User: Which surface of the target does this binder cover? The target is a helix-turn-helix transcriptional regulator from Streptococcus hyointestinalis, and the design is a 94-residue minibinder.

Target: MGNFLESLSEWIKQTVKAAIKELLDLERAKDGNGLMNIKETCEFLGISTSCFEEHYRYKAGFPKELPAKRWSRYAIIEWLKRQY

Starting binder: GKEEAMRELRELTANEPPMATEKSMRRFVILLIELAKIIRKGLDKAELEELGRKFSDFHADLRAEGASERHLRLIEVLIIVVAMLIAEVERAEQ

Expert: It covers a largely hydrophobic, helical stretch of the target, including Phe4, Leu8, Trp11, Ile12, Val16 and Leu23, plus a patch around Phe44, Leu80 and Tyr84. The binder's second helix runs along this surface, while its first and fourth helices gather around the target's Phe4 and Trp11. All structures and binding effects here are computed, not measured. Each mutant is built on the running best, initially the starting binder.

User: Binder Glu88 rests against target Met1. What is the net effect of E88F on binding?

Expert: No net effect is predicted, so the edit is dropped. Phe88 still touches only the target's Met1, apparently gaining little from its ring.

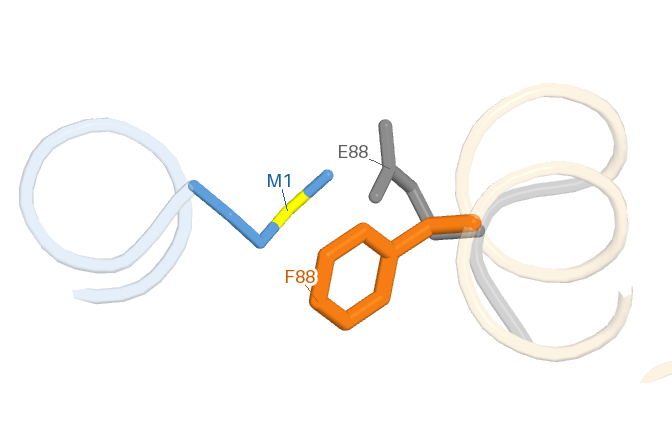
E88F beside target Met1, with the old side chain gray, the new one orange and the target blue. Here and below, any dashes link polar atoms that lie close in one sampled model; the text follows the consensus of the predictions, so the two can differ.

User: Binder Lys2 touches target Phe4, Ala36 meets Ile12, and Arg40 grazes Gln83 and Tyr84. Do K2E, A36L and R40K improve binding?

Expert: No, predicted binding is neither better nor worse, and none is kept. Glu2 adds target Met1 and Leu36 adds Ser9, Lys13 and Tyr84, but Lys40 sits near the target's Lys13, where repulsion may offset the extra packing.

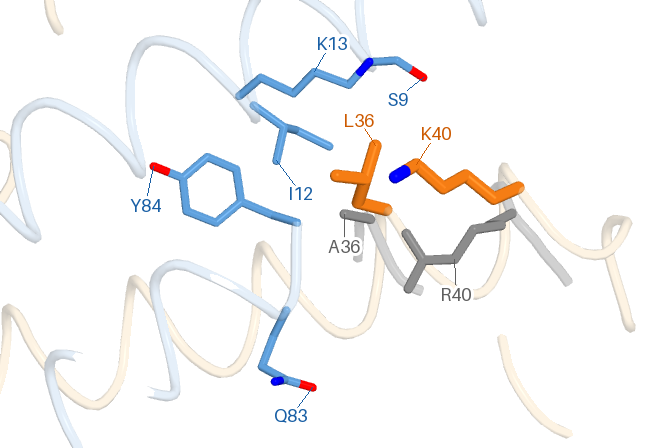
A36L and R40K with target Ser9, Ile12, Lys13, Gln83 and Tyr84.

User: Binder Leu9 lies against target Trp11, Arg26 against Leu23 and Phe44, and Val29 against Ile20. Is L9R with R26F and V29L an upgrade?

Expert: No, it's a large predicted downgrade. Phe26 and Leu29 both reach target Leu80, but Arg9 lets go of Trp11, and Arg26's hydrogen bond to the Phe44 backbone disappears. Those losses may outweigh the added hydrophobic contact.

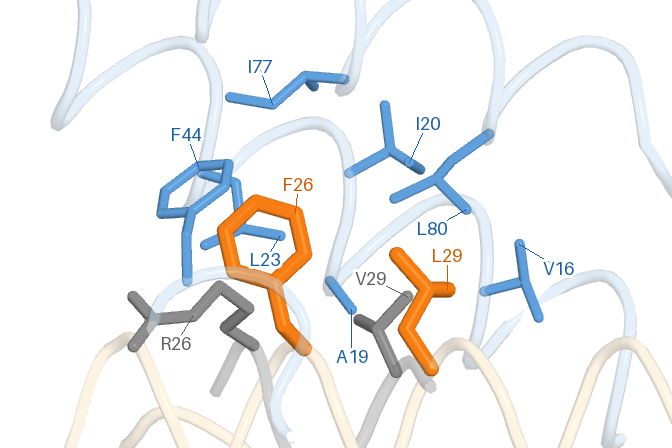
V29L and R26F with target Val16, Ile20, Leu23, Phe44, Ile77 and Leu80.

User: Binder Leu32 covers target Trp11, Thr15 and Val16, Val81 meets Phe4 and Leu8, and Leu85 meets Met1 and Phe4. What happens with L32P, V81I and L85I?

Expert: Predicted binding decreases sharply, and the binder can no longer be placed reliably. Proline lacks the backbone hydrogen bond donor a helix uses and may disrupt the second helix, though its effect isn't isolated.

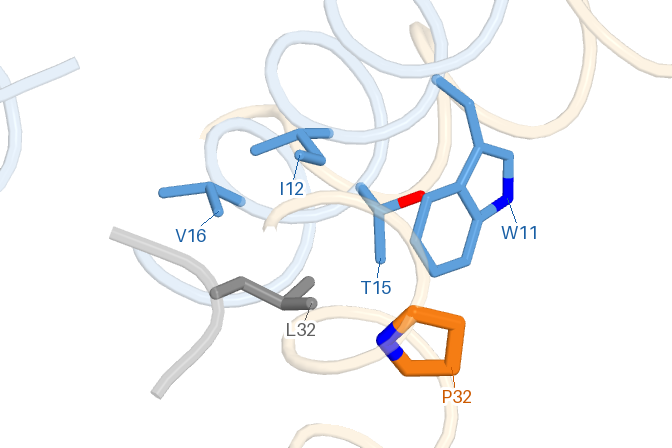
L32P laid onto the earlier design's pose, with target Trp11, Ile12, Thr15 and Val16.

User: Binder Glu22 touches target Leu26 and forms a salt bridge with Lys30, Val29 meets Ile20, and Leu43, in a loop, brushes Leu5. What is the net effect of E22D, V29L and L43F?

Expert: A net loss in predicted binding. Asp22 keeps the bridge, Phe43 settles on target Leu5, and Leu29 adds Val16, Ala19 and Leu80. However, binder Ile33 and Ala36 lose contacts, perhaps because extra bulk shifts their helix.

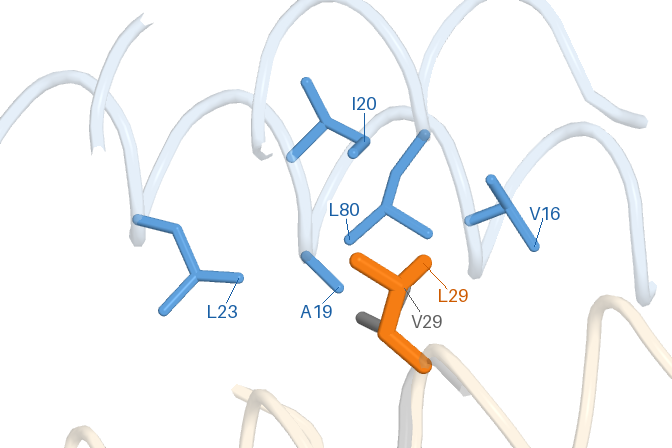
V29L with target Val16, Ala19, Ile20, Leu23 and Leu80.

User: Binder Glu22 pairs with target Lys30, Leu35 touches Ile12, and Glu88 touches Met1. Do E22W, L35I and E88L represent an improvement?

Expert: No, a predicted regression. Trp22 lies across target Leu23, Leu26 and Lys30 without a salt bridge, Ile35 keeps Ile12, and Leu88 only skims Phe4. Binder Val29 and Ile33 also lose contacts, suggesting a less snug second helix.

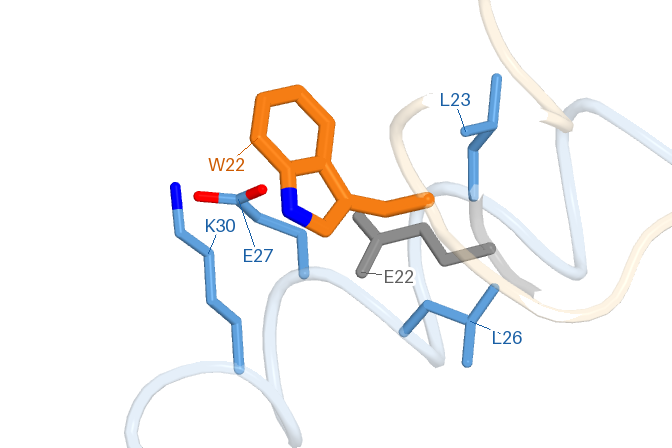
E22W with target Leu23, Leu26, Glu27 and Lys30.

User: Leu9, in the binder's first helix, presses against target Trp11 and makes a backbone hydrogen bond to it. Is L9Q an upgrade?

Expert: Yes, it's a predicted upgrade, and this mutant becomes the running best. Gln9 makes the same contacts, so they don't explain the gain.

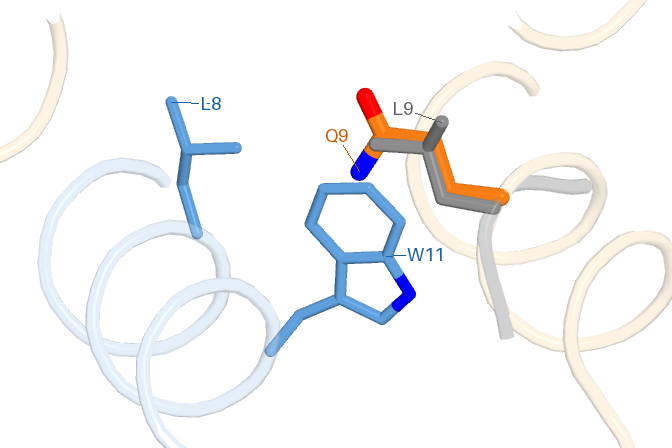
L9Q with target Leu8 and Trp11.

User: Binder Arg10 only grazes target Ser7 and Trp11. What happens to binding with R10Q?

Expert: Predicted binding stays put, so the running best carries only L9Q. Gln10 still brushes target Trp11, and the position seems too peripheral to matter much.

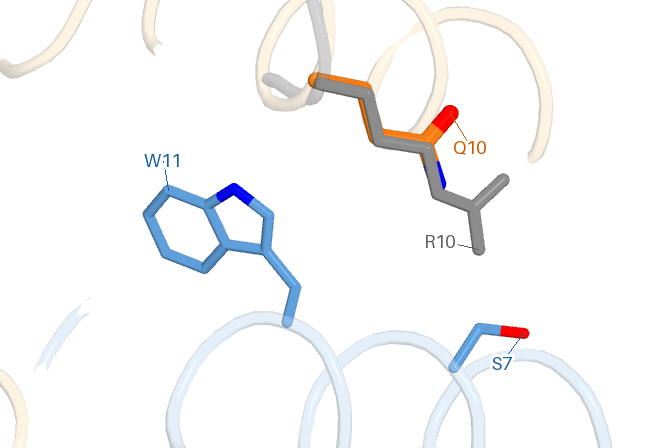
R10Q with target Ser7 and Trp11.

User: Binder Glu22 pairs with target Lys30, Met25 meets Ala19 and Leu23, and Leu32 covers Trp11, Ile12, Thr15 and Val16. What is the net effect of E22S, M25S and L32Q?

Expert: A large net loss is predicted, with no dependable bound arrangement. The serines shorten two contacting side chains while glutamine puts an amide on a greasy surface, which together probably cost the second helix its grip.

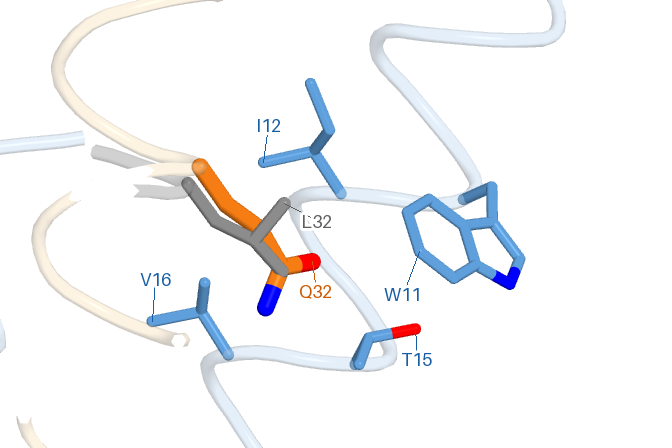
L32Q laid onto the earlier design's pose, with target Trp11, Ile12, Thr15 and Val16.

User: Leu85, in the binder's fourth helix, touches target Met1 and Phe4. Does L85F improve binding?

Expert: No, it is predicted to be neither better nor worse, and Leu85 stays. The ring also reaches target Leu5 and Leu8, but binder Val81 loses Leu8, so the packing may simply be redistributed.

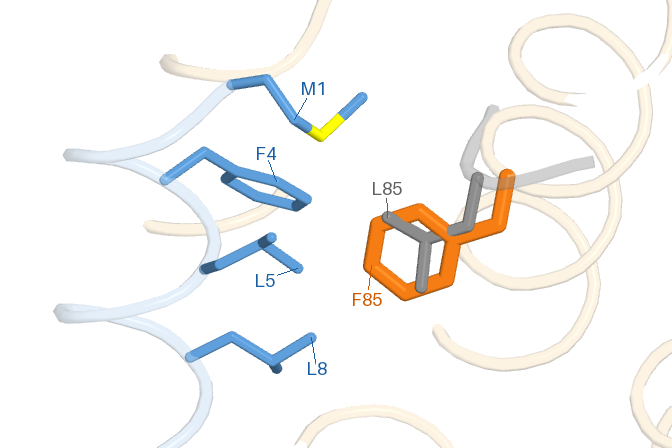
L85F with target Met1, Phe4, Leu5 and Leu8.

User: Binder Gln9 holds target Trp11, Glu22 pairs with Lys30, and Leu32 sits among Trp11, Ile12, Thr15 and Val16. Is Q9W with E22Y and L32K an upgrade?

Expert: No, it's a predicted sideways move and isn't kept. Trp9 spreads onto target Phe4, Ser7 and Leu8 but loses the backbone hydrogen bond, and Tyr22 gives up the salt bridge. Lys32 hydrogen-bonds to target Thr15, and its long carbon chain may stand in for leucine.

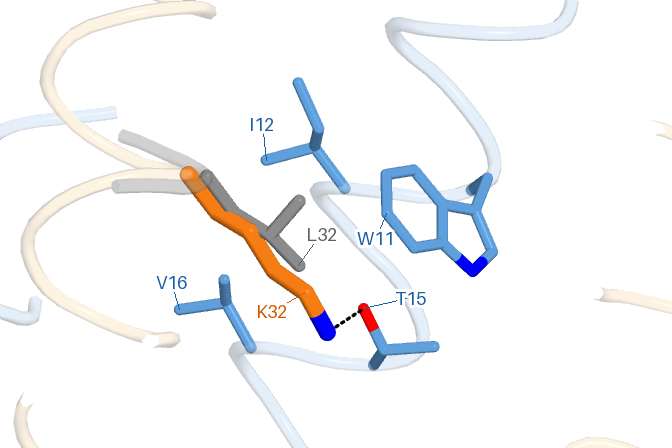
L32K with target Trp11, Ile12, Thr15 and Val16.

User: Binder Arg10 skims target Ser7 and Trp11, Arg40 skims Gln83 and Tyr84, and Val81 rests on Phe4 and Leu8. What happens with R10N, R40T and V81I?

Expert: Predicted binding decreases. Asn10 still grazes target Trp11, Thr40 has no lasting contact, and Ile81 keeps valine's partners. These small differences don't explain the loss.

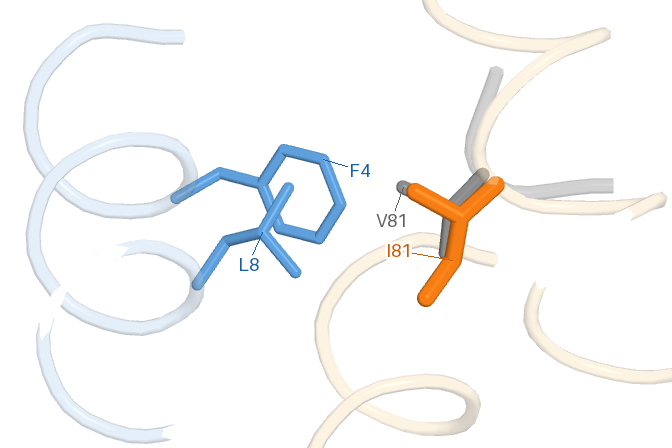
V81I with target Phe4 and Leu8.

User: Binder Gln9 holds target Trp11, Ala36 now hardly reaches Ile12 and Tyr84, and Leu85 meets Met1 and Phe4. What is the net effect of Q9L, A36Y and L85F?

Expert: A net gain in predicted binding, and all three enter the running best, undoing L9Q. Leu9 keeps target Trp11, Tyr36 spans Ser9, Ile12, Lys13 and Tyr84, and Phe85 covers Phe4, Leu5 and Leu8. Tyrosine plausibly fills space that alanine leaves empty, though this mutant doesn't isolate it.

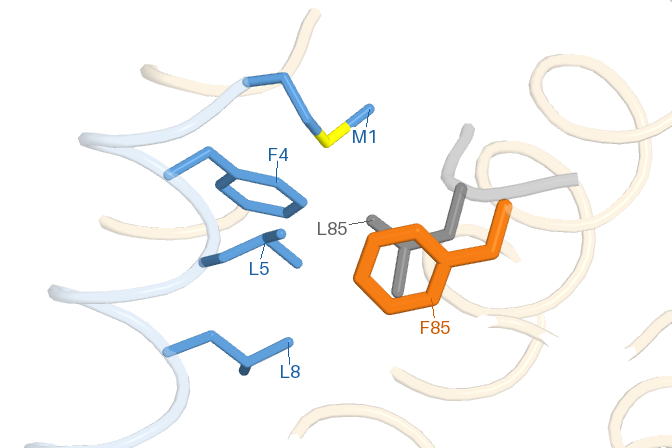
L85F with target Met1, Phe4, Leu5 and Leu8.

User: Binder Met84 makes glancing contact with target Phe4. Is M84L an improvement?

Expert: No, predicted binding is neither better nor worse, so Met84 stays. Leu84 has no steady partner, and the lost touch probably counts for little.

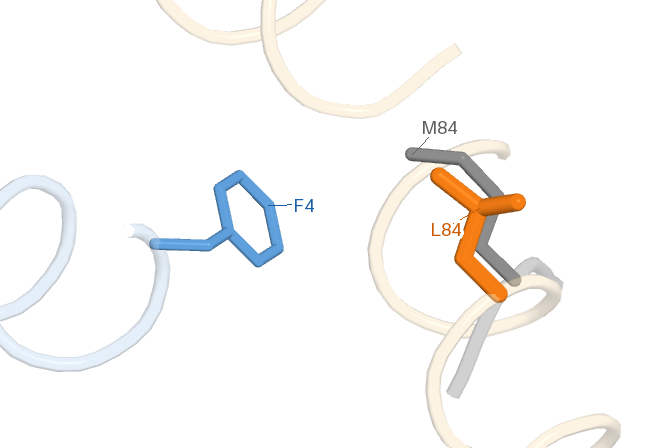
M84L with target Phe4.

User: Binder Arg26 hydrogen-bonds to the backbone of target Phe44, Leu78 leans on Trp11, and Glu88 touches Met1. Is R26E with L78V and E88D an upgrade?

Expert: No, it's a steep predicted downgrade. Glu26 touches target Leu23 but loses Phe44, while the shorter Val78 and Asp88 scarcely reach their partners. Binder Ile33 also loses target Leu80 and Gln83, so several regions seem to loosen together.

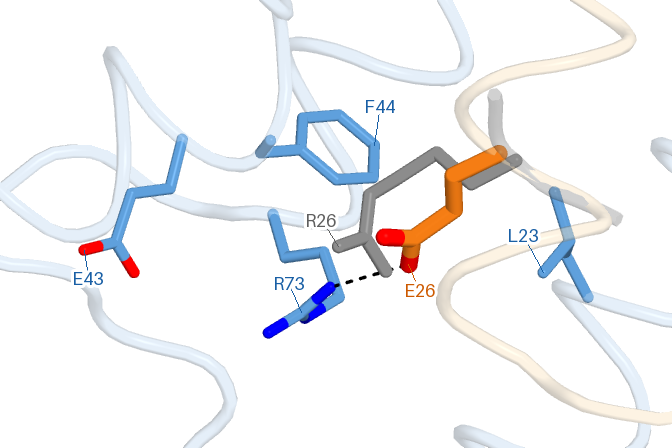
R26E with target Leu23, Glu43, Phe44 and Arg73.

User: Binder Ile33 nestles among target Val16, Leu80, Gln83 and Tyr84, Lys37 meets Gln83, and Glu88 meets Met1. What happens with I33Q, K37M and E88V?

Expert: Predicted binding decreases greatly. Gln33 hydrogen-bonds to the backbone of target Leu80 but loses Tyr84, Met37 disengages, and Val88 keeps Met1. The new polar bond may be poor compensation for the lost packing.

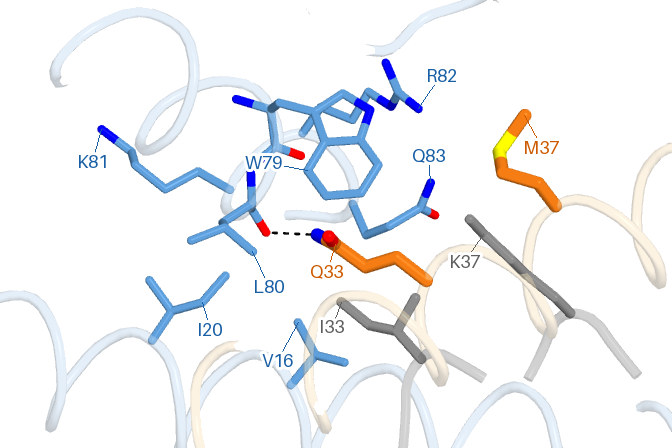
I33Q and K37M with target Val16, Ile20, Trp79, Leu80 and Gln83.

User: Binder Leu35 touches target Ile12, Lys37 touches Gln83, and Ile39 touches Leu5 and Leu8. What is the net effect of L35R, K37W and I39L?

Expert: A large net loss is predicted. Trp37 adds target Tyr56, Lys59 and Trp79, and Leu39 keeps the same partners, but Arg35 brings a charge against the hydrophobic Ile12. Shielding that charge from water may cost more than the new contacts return, though any of the edits could contribute.

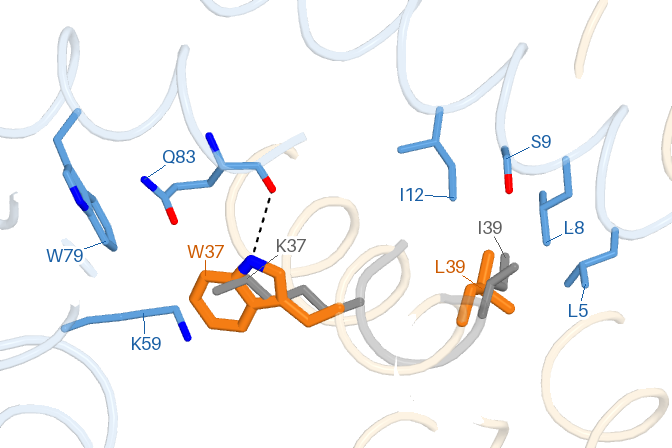
K37W and I39L with target Leu5, Leu8, Lys59, Trp79 and Gln83.

User: Binder Arg10 brushes target Ser7 and Trp11, Leu35 touches Ile12, and the binder's Ala83 has no stable target contact. Do R10Q, L35F and A83G improve binding?

Expert: Yes, an improvement is predicted, and all three join the running best. Phe35 covers target Leu8 as well as Ile12, Gln10 grazes Trp11, and Gly83 stays out of contact. Broader hydrophobic packing is a plausible reason, since R10Q alone is neutral earlier, but L35F and A83G aren't separated.

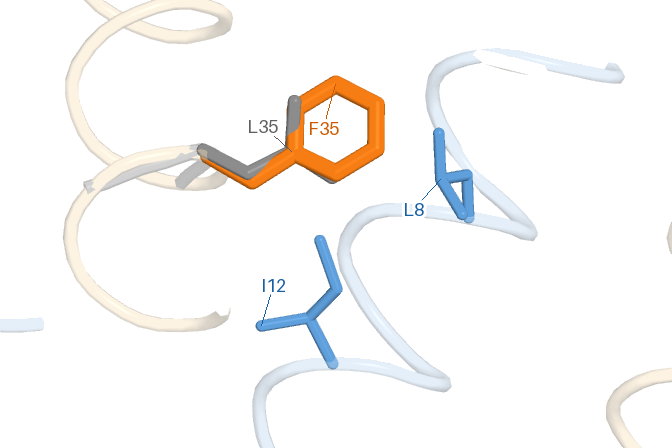
L35F with target Leu8 and Ile12.

User: Binder Tyr36 spans target Ser9, Ile12, Lys13 and Tyr84. Is Y36D an upgrade?

Expert: No, it's a large predicted downgrade. Asp36 hydrogen-bonds to target Ser9 and still touches Ile12 and Tyr84, but loses Lys13. This lone edit suggests that the site suits a broad ring far better than a short, charged side chain.

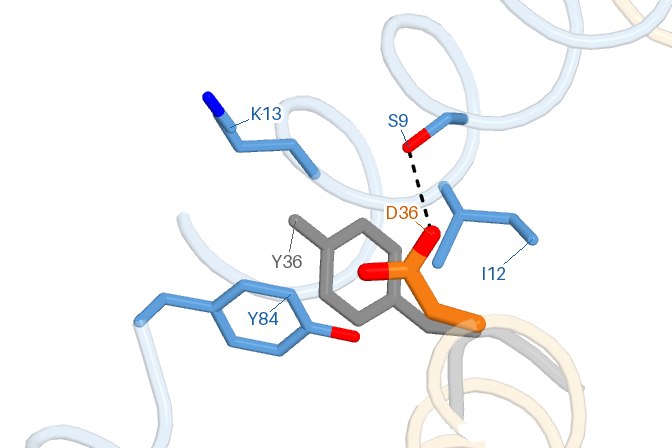
Y36D with target Ser9, Ile12, Lys13 and Tyr84.

User: Which design comes out best overall?

Expert: The one carrying R10Q, L35F, A36Y, A83G and L85F. It is predicted to bind far better than the starting binder, with a confidently modelled interface.

Final binder: GKEEAMRELQELTANEPPMATEKSMRRFVILLIEFYKIIRKGLDKAELEELGRKFSDFHADLRAEGASERHLRLIEVLIIVVGMFIAEVERAEQ

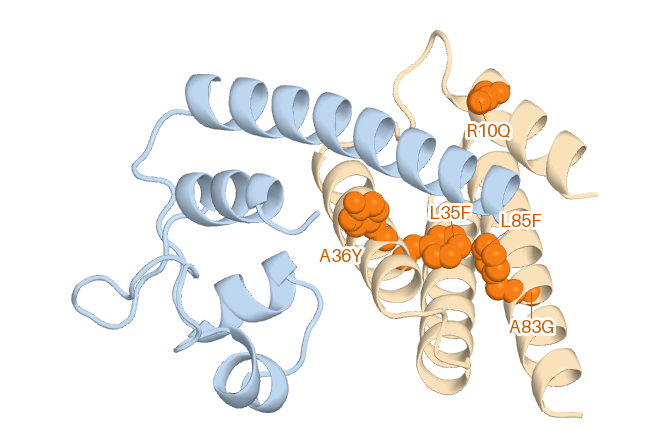
The whole final complex, with the target pale blue, the binder pale orange and the side chains that differ from the start as orange spheres.

User: What does this target want from a binder?

Expert: The predictions favor a mostly hydrophobic second helix, with binder Met25, Val29, Leu32 and Ile33 along the target's surface from Trp11 to Leu23 and across to Leu80 and Tyr84. They favor aromatic rings at binder positions 35 and 36, around target Ile12, with the most direct evidence for Tyr36. Target Trp11 is enclosed by binder Met6, Thr13, Leu74, Leu78 and position 9, where glutamine beats leucine as a lone edit, although the best design has leucine. Binder Arg26 supplies a hydrogen bond to the backbone of target Phe44, and either leucine or phenylalanine at binder position 85 covers Phe4. Single edits at binder positions 10, 84 and 88 change little.

The predictions disfavor aspartate at binder position 36. With less certainty, because the edits come in groups, they also disfavor proline in the second helix, arginine at 9 or 35, replacing Arg26, enlarging Val29 or Val81, and serine at 25 or glutamine at 32 or 33, although lysine at 32 is tolerated in one combination. Extra contacts alone are not enough: the favored designs add nonpolar packing while keeping the second helix seated.